Researcher: The target is an N-acetyltransferase domain-containing protein from Elstera.

Target sequence: MRFQITTRLTPREVDQAFALIQIEAPEMTLAGWRSFARSAGQAAPAQANRRRAPSLAAVKDARGYLSGLCSYRKARSLRHGDVLAVDCFVALDFLNTQGAADLLLHHLEETASAAGCSAIEITLARQDTRLIDQFRGAGHALEGVLLCKPLLPV

Starting minibinder: MRTRPVDFVAKDGTRFRITLDRPISSEEFIRELSDPEKRHLSLIFQGRQDGRKVLVLTPPDDDGRIIVDIFIADGDDVIVHSYSADDLRAA

Computed backbone of the complex, before any changes:
């Protein structure tokens, strides 16, 4: 089975990715996702003057399904300096040997290196022990927890 | 604790009994798969059938038809069933 990474999602692919986003963020609305993807879906040079603009990468299989998605941006971390901050990471793990998560991780490592980052920081909305174990096998370590207090009415 | 299985049959007579990872009735499951308001979206259902992993997907890119792909893990292989959503009915 052949997988491909893409960093530019067409409008149809943005809508296709909504089901993946809902795994990570079940409360996400389609309108909210479309709005985020519109601002985040470009990694092209036209965004070179948008420091820390979010980027998307997706894994597409030979049947045209999206099996993986992540959202990332360059950020400044107190502990690690310039980092690639990943605030969405979803991979469908249907077979243990499927490589969507590995492809996303490889892409993130290449992107972080090209951007001069000292580390990759990944925030997960849900604890998935299989995914966490896979990250640890790739050299990631648990460093803390994320707490959120919403300040705006929904 | 696992939810109750969804039970449905394809037009070709193939029967599926899948314990999905979310609570949903067989009738509601079939309704979601064939919902014309969701045909531009991809739906994802994860579950198990007889101990084997199952993944049910609906791609958004079929002209005028909602296609349902059902993937069933079979050892190192995947069995794939593809139907029009109109060819599935709750049992």
């Amino acid at each position: 089975m052949r997988f491909q990474i893409t960093t530019r999602l067409t409008p149809r692919e943005v809508d296709q990715a909504f089901a993946l986003i809902q795994i990570e963020a079940p409360e996400m609305t389609l309108a909210g996702w479309r709005s985020f993807a519109r601002s985040a879906g470009q990694a092209a040079p036209a965004q070179a003057n948008r420091r820390r603009a979010p980027s998307l990468a997706a894994v597409k299989d030979a049947r045209g399904y999206l099996s993986g998605l992540c959202s990332y941006r360059k950020a400044r971390s107190l502990r690690h300096g310039d980092v690639l901050a990943v605030d969405c990471f979803v991979a469908l793990d249907f077979l243990n040997t499927q490589g969507a998560a590995d492809l996303l991780l490889h892409h993130l490592e290449e992107t972080a290196s090209a951007a001069g980052c000292s580390a990759i920081e990944i925030t997960l909305a849900r604890q998935d022990t299989r995914l966490i174990d896979q990250f640890r096998g790739a050299g990631h370590a648990l460093e803390g927890v994320l707490l959120c207090k919403p300040l705006l009415p929904v | 604790m696992r939810t109750r299985p969804v039970d449905f049959v394809a037009k070709d007579g193939t029967r599926f009994r899948i314990t999905l990872d979310r609570p949903i009735s067989s009738e509601e499951f079939i309704r979601e798969l064939s919902d014309p308001e969701k045909r531009h979206l991809s739906l994802i259902f994860q579950g198990r059938q007889d101990g084997r992993k199952v993944l049910v997907l609906t791609p958004p890119d079929d002209d005028g038809r909602i296609i349902v792909d059902i993937f069933i893990a079979d050892g190192d292989d995947v069995i794939v069933h593809s139907y029009s959503a109109d060819d599935l009915r709750a049992a």

Modeller: All structures and outcomes here are computed predictions, not measurements.

Researcher: The first trial is Gln46Arg/Leu57Arg. On binder strand 3, Gln46 grazes target Ile23 and Leu92; on strand 4, Leu57 rests against target Tyr65. If built, would this variant bind better?

Modeller: Most likely, by a wide margin, so both substitutions stay. Arg46 remains peripheral, while Arg57 keeps target Tyr65, reaches Leu92 and hydrogen-bonds to Leu66's backbone. Arginine's length and polar tip may explain this, though neither substitution is isolated.

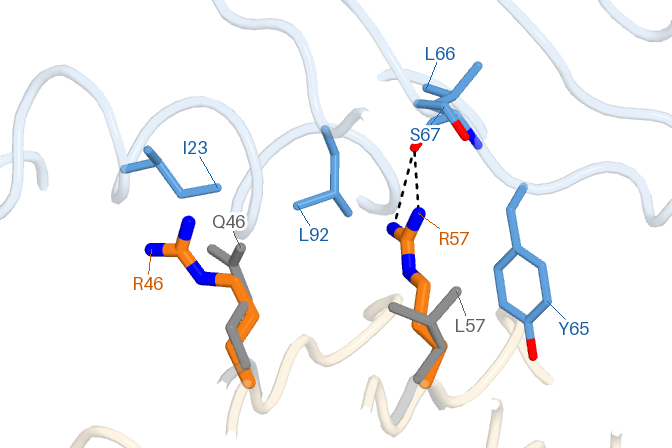
Gln46Arg/Leu57Arg near target Tyr65, Leu66 and Leu92, with old side chains gray, new ones orange and target residues blue. The close-ups each come from a single predicted structure, whose polar contacts are dashed; only those that persist from model to model count as bonds in the text.

Researcher: Suppose Lys53Gln/Asp69Glu were introduced. Lys53, on strand 4, touches target Phe94 and bonds to its backbone; Asp69, on strand 5, hydrogen-bonds to target Tyr65. What happens?

Modeller: Binding is predicted to weaken. Gln53 bonds to target Leu95's backbone instead, and Glu69 adds a salt bridge to target Arg63. Losing the Phe94 bond and some neighboring packing may outweigh that gain.

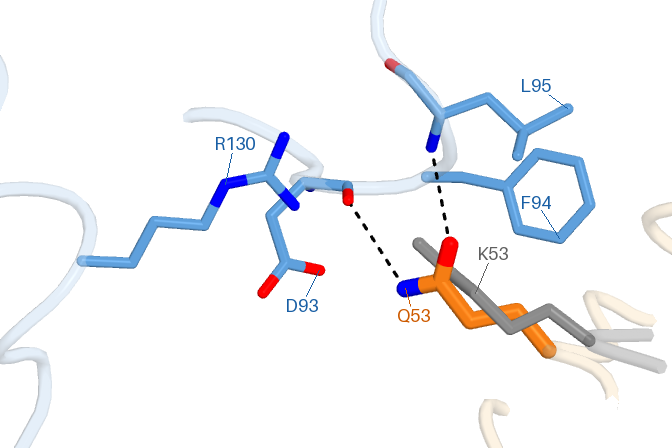
Lys53Gln beside target Phe94, Leu95 and Arg130.

Researcher: Should Pro59Leu/Val78Thr enter affinity maturation? Pro59, on strand 4, contacts target Tyr65; Val78, on strand 6, meets target Phe94 and Leu95.

Modeller: Yes; predicted binding improves, and both carry forward. Thr78 keeps only Phe94, but Leu59 spans target Gln16, Gly64 and Tyr65, perhaps covering that surface better.

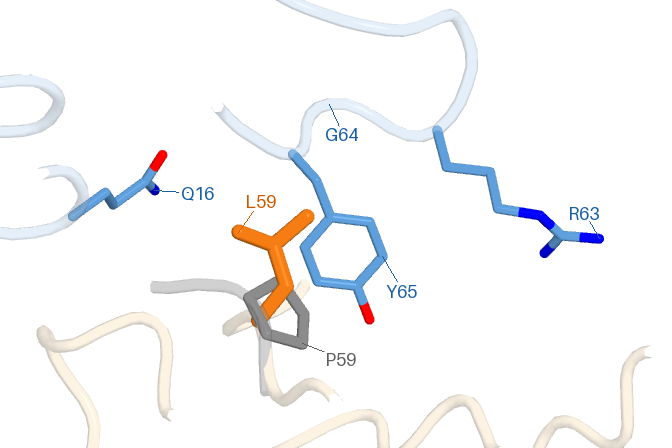
Pro59Leu beside target Gln16, Gly64 and Tyr65.

Researcher: Is Leu59Gln/Asp61Asn/Ile67Val/Val80Thr a weaker or stronger partner? Along strands 4 to 6, Leu59 has those contacts, Asp61 and Ile67 skim target Arg12 and Tyr65 respectively, and Val80 meets target Arg63.

Modeller: Stronger, as modelled; it becomes the best design so far. Gln59 keeps Tyr65 and hydrogen-bonds to target Arg63's backbone, while the other three make little contact. That bond plausibly helps, but no substitution can take sole credit.

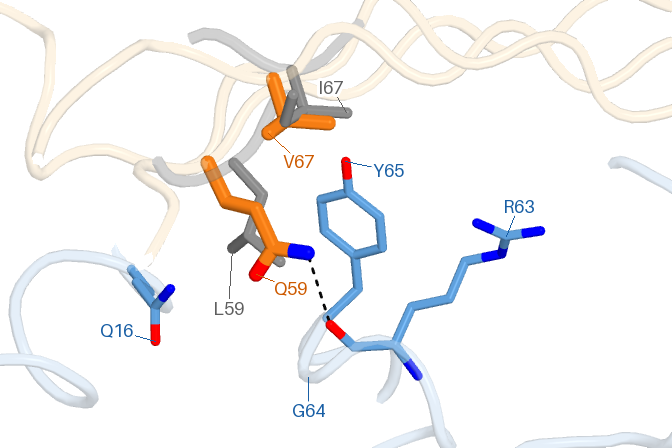
Leu59Gln/Ile67Val near target Arg63 and Tyr65.

Researcher: Identify the impact of Ser42Asp/Arg46Gln/Lys53His/Asp69Tyr. Binder loop residue Ser42 touches target Gln16, Arg46 is peripheral, Lys53 holds target Phe94, and Asp69 now bonds to both target Arg63 and Tyr65.

Modeller: Computed binding strength drops sharply. Asp42 and Gln46 keep similar contacts, but His53 and Tyr69 retain only packing, suggesting that rings cannot replace the lost polar bonds.

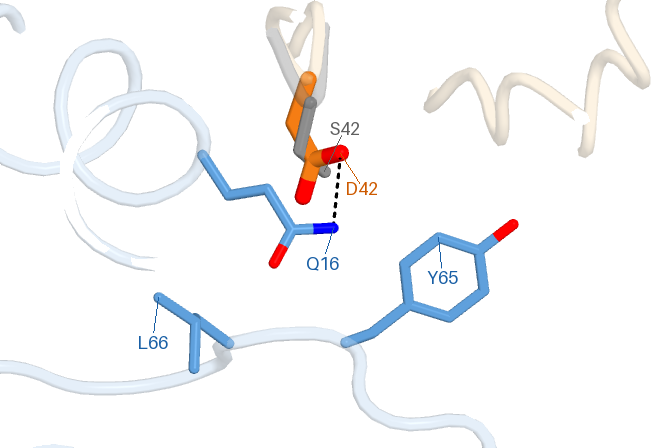
Ser42Asp near target Gln16 and Tyr65.

Researcher: Would Ile18Leu/Ser42Pro/Gly75Asp/Thr80Val beat the best design so far? Ile18, on strand 2, and loop residue Gly75 lack steady contacts; Ser42 meets target Gln16, and Thr80 brushes target Arg63.

Modeller: It is expected to fall far short. Pro42 adds target Asp15 and the others contribute little contact, while binder His40 loses Asp15 and Ile44 loses target Leu20. Rigid proline may distort the loop.

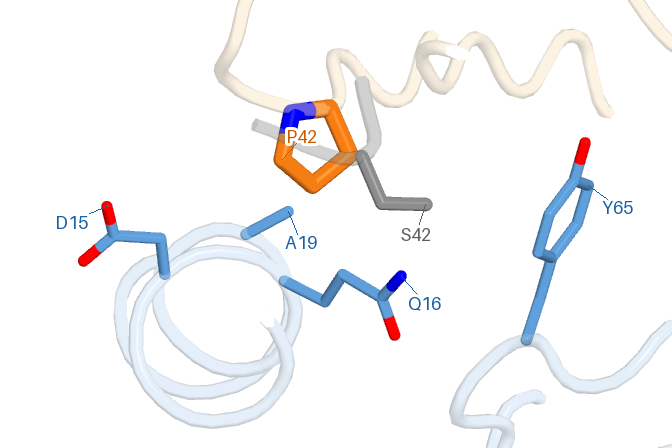
Ser42Pro beside target Asp15 and Gln16.

Researcher: What would Gln59Glu/Ser82Leu do? Gln59 bonds to the backbone of target Arg63, a residue that Ser82 grazes from strand 6.

Modeller: Predicted binding weakens greatly. Glu59 bonds to target Gln16 instead, and Leu82 has no steady contact. Glutamate lacks glutamine's hydrogen-bond donor, which may cost the backbone bond.

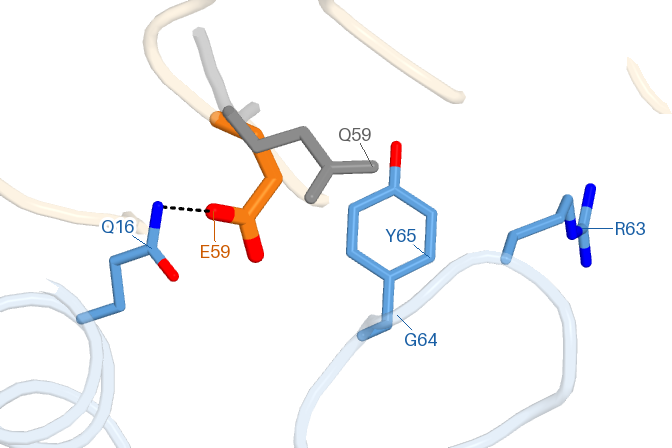
Gln59Glu near target Gln16, Arg63 and Tyr65.

Researcher: Should Leu41Arg/Lys53Trp/Leu55Val/Thr58Phe go forward? Loop residue Leu41 nestles against target Asp15, Phe18 and Leu30. On strand 4, Lys53 holds target Phe94, Leu55 meets target Leu92 and Phe94, and Thr58 skims target Tyr65.

Modeller: No; modelled binding suffers badly, and the binder shifts. Arg41 scarcely engages, Trp53 contacts target Phe94 and Arg130 without the backbone bond, Val55 loses Phe94, and Phe58 lacks steady contact. Several anchors seem disturbed together.

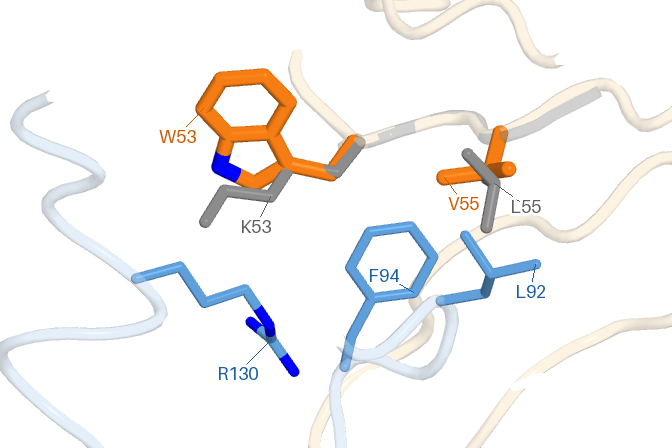
Lys53Trp/Leu55Val near target Leu92, Phe94 and Arg130, with the old binder overlaid on the new pose.

Researcher: Is Leu41Val/Ile44Thr weaker or stronger? Leu41 has those same contacts; Ile44, on strand 3, lies against target Ala19, Leu20 and Leu92.

Modeller: Weaker, by prediction. Val41 loses target Asp15, and Thr44 only brushes Ala19 and Leu92. Small, polar threonine probably suits this hydrophobic patch poorly.

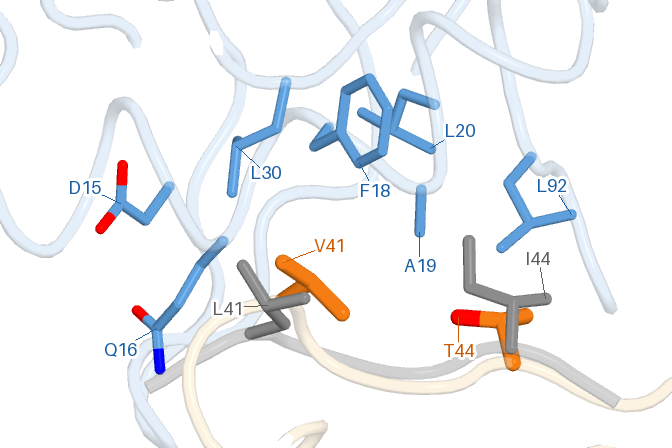
Leu41Val/Ile44Thr near target Phe18, Ala19, Leu20 and Leu30.

Researcher: How does Ile44Phe/Leu55Phe affect binding? Ile44 covers that patch, and Leu55 contacts target Leu92 and Phe94.

Modeller: Computed strength falls steeply. Both rings keep those partners, but binder Lys53 and Arg57 lose their backbone hydrogen bonds with the target. The extra bulk may push the sheet out of position.

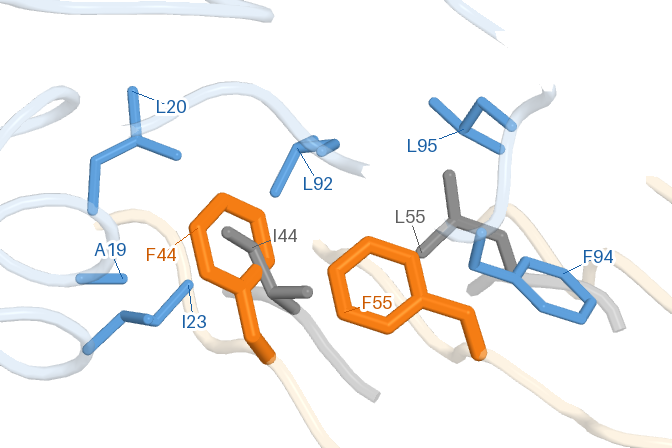
Ile44Phe/Leu55Phe near target Leu20, Leu92 and Phe94.

Researcher: If built, would Leu41Ala/Ser42Ala bind better? These loop residues together touch target Asp15, Gln16, Phe18 and Leu30.

Modeller: Probably not; it is predicted to be much weaker. Ala42 keeps Gln16, but Ala41 loses Leu30 and merely grazes Asp15 and Phe18. Alanine seems too short there.

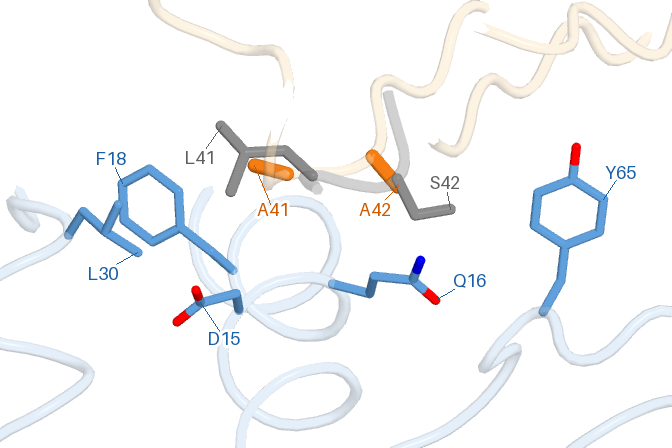
Leu41Ala/Ser42Ala near target Gln16, Phe18 and Leu30.

Researcher: Suppose His40Thr/Thr78Val were introduced. Loop residue His40 leans on target Asp15, and Thr78 now just skims target Leu95. What changes?

Modeller: Little in predicted binding, so neither is kept. Thr40 hydrogen-bonds to Asp15, and Val78 contacts target Phe94 and Leu95. These contacts don't explain the lack of gain.

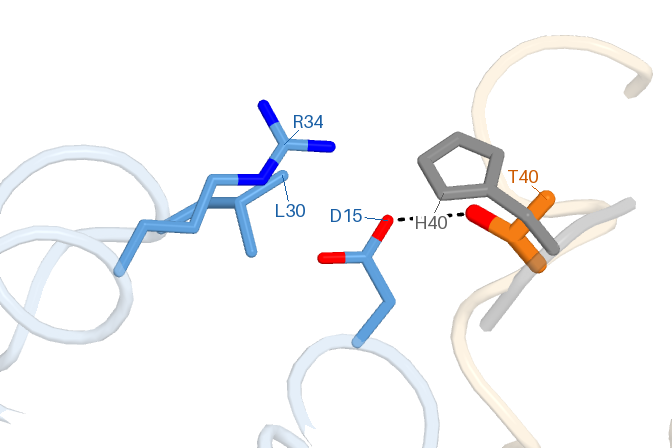
His40Thr near target Asp15, Leu30 and Arg34.

Researcher: Does Arg46Leu/Gln59Tyr belong in affinity maturation? Arg46 grazes target Ile23 and Leu92; Gln59 engages target Arg63 and Tyr65.

Modeller: No; expected binding is far poorer. Leu46 settles against Leu92, but binder Arg57 loses that contact, and Tyr59 keeps Tyr65 without the Arg63 bond. Those losses may dominate.

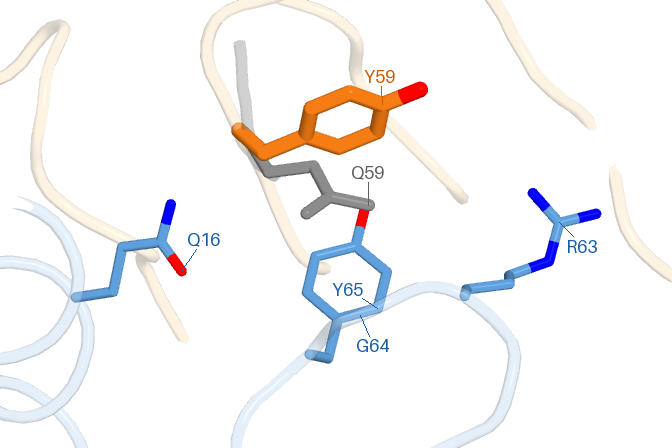
Gln59Tyr beside target Arg63 and Tyr65.

Researcher: Is His40Lys/Gly47Ser a weaker or stronger partner? His40 touches target Asp15; Gly47, on strand 3, has no steady contact.

Modeller: Much weaker, as modelled. Lys40 sits near target Arg34, suggesting charge repulsion. Ser47 still lacks contact but could disturb the strand, and binder Lys53 loses its Phe94 bond.

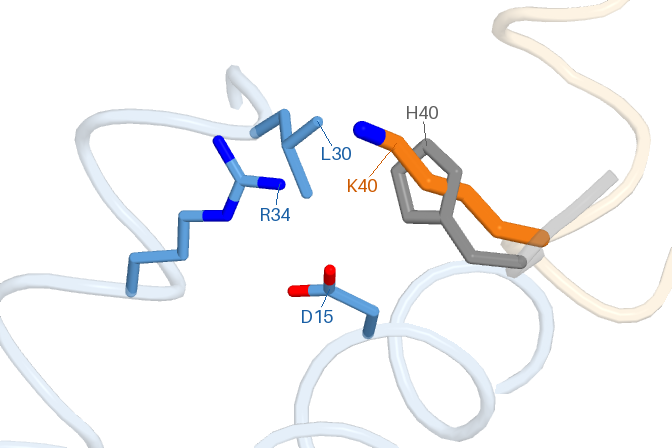
His40Lys near target Asp15 and Arg34.

Researcher: Identify the impact of Leu41Val/Arg46Phe/Pro60Arg/Phe71Ile. Leu41 meets target Asp15, Phe18 and Leu30, and Arg46 is peripheral. Pro60, on strand 4, has a backbone bond with target Arg12; Phe71, on strand 5, contacts target Arg63 and Tyr65.

Modeller: Predicted strength decreases greatly. Phe46 engages target Leu92 and Arg60 keeps the backbone bond, but Val41 loses Asp15 and Ile71 trades both partners for target Phe94. Lost packing may be responsible.

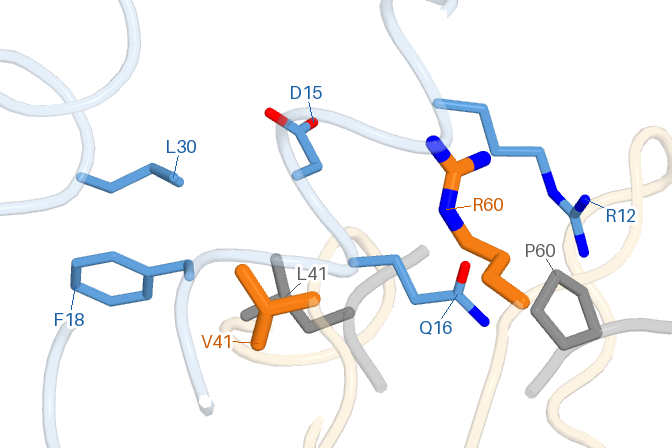
Leu41Val/Pro60Arg near target Arg12, Asp15 and Phe18.

Researcher: Which design is best overall?

Modeller: The fourth trial's, predicted to bind far better than the start. It carries Gln46Arg/Leu57Arg/Pro59Gln/Asp61Asn/Ile67Val/Val78Thr/Val80Thr.

Final sequence: MRTRPVDFVAKDGTRFRITLDRPISSEEFIRELSDPEKRHLSLIFRGRQDGRKVLVRTQPNDDGRIVVDIFIADGDDTITHSYSADDLRAA

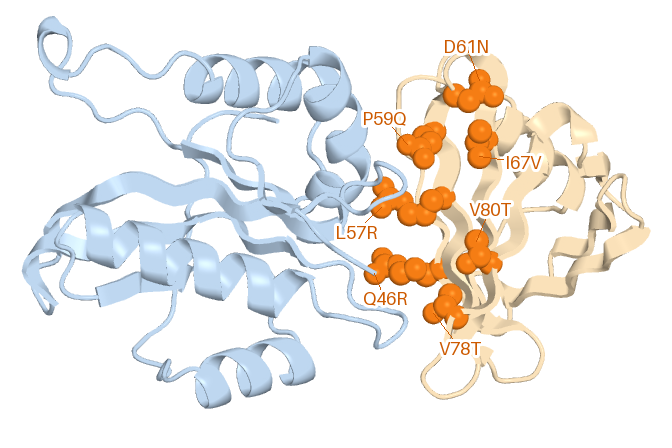
The final complex, with the target pale blue, the binder pale orange and side chains that differ from the start as orange spheres.

Researcher: What does this target want from a binder?

Modeller: The predictions favor polar side chains around target Arg63, Tyr65 and Leu66: binder Arg57 and Gln59 to reach the backbone, and Asp69 for a salt bridge and hydrogen bond, with Phe71 packed alongside. They also favor Lys53 bonding to target Phe94's backbone, and medium-sized aliphatic residues, binder Leu41, Ile44 and Leu55, on the hydrophobic patches.

They disfavor shrinking those three, aromatic rings at 44 and 55 together, lysine at 40 near target Arg34, and glutamate or tyrosine at 59. Because every trial combines substitutions, each positional preference remains an inference.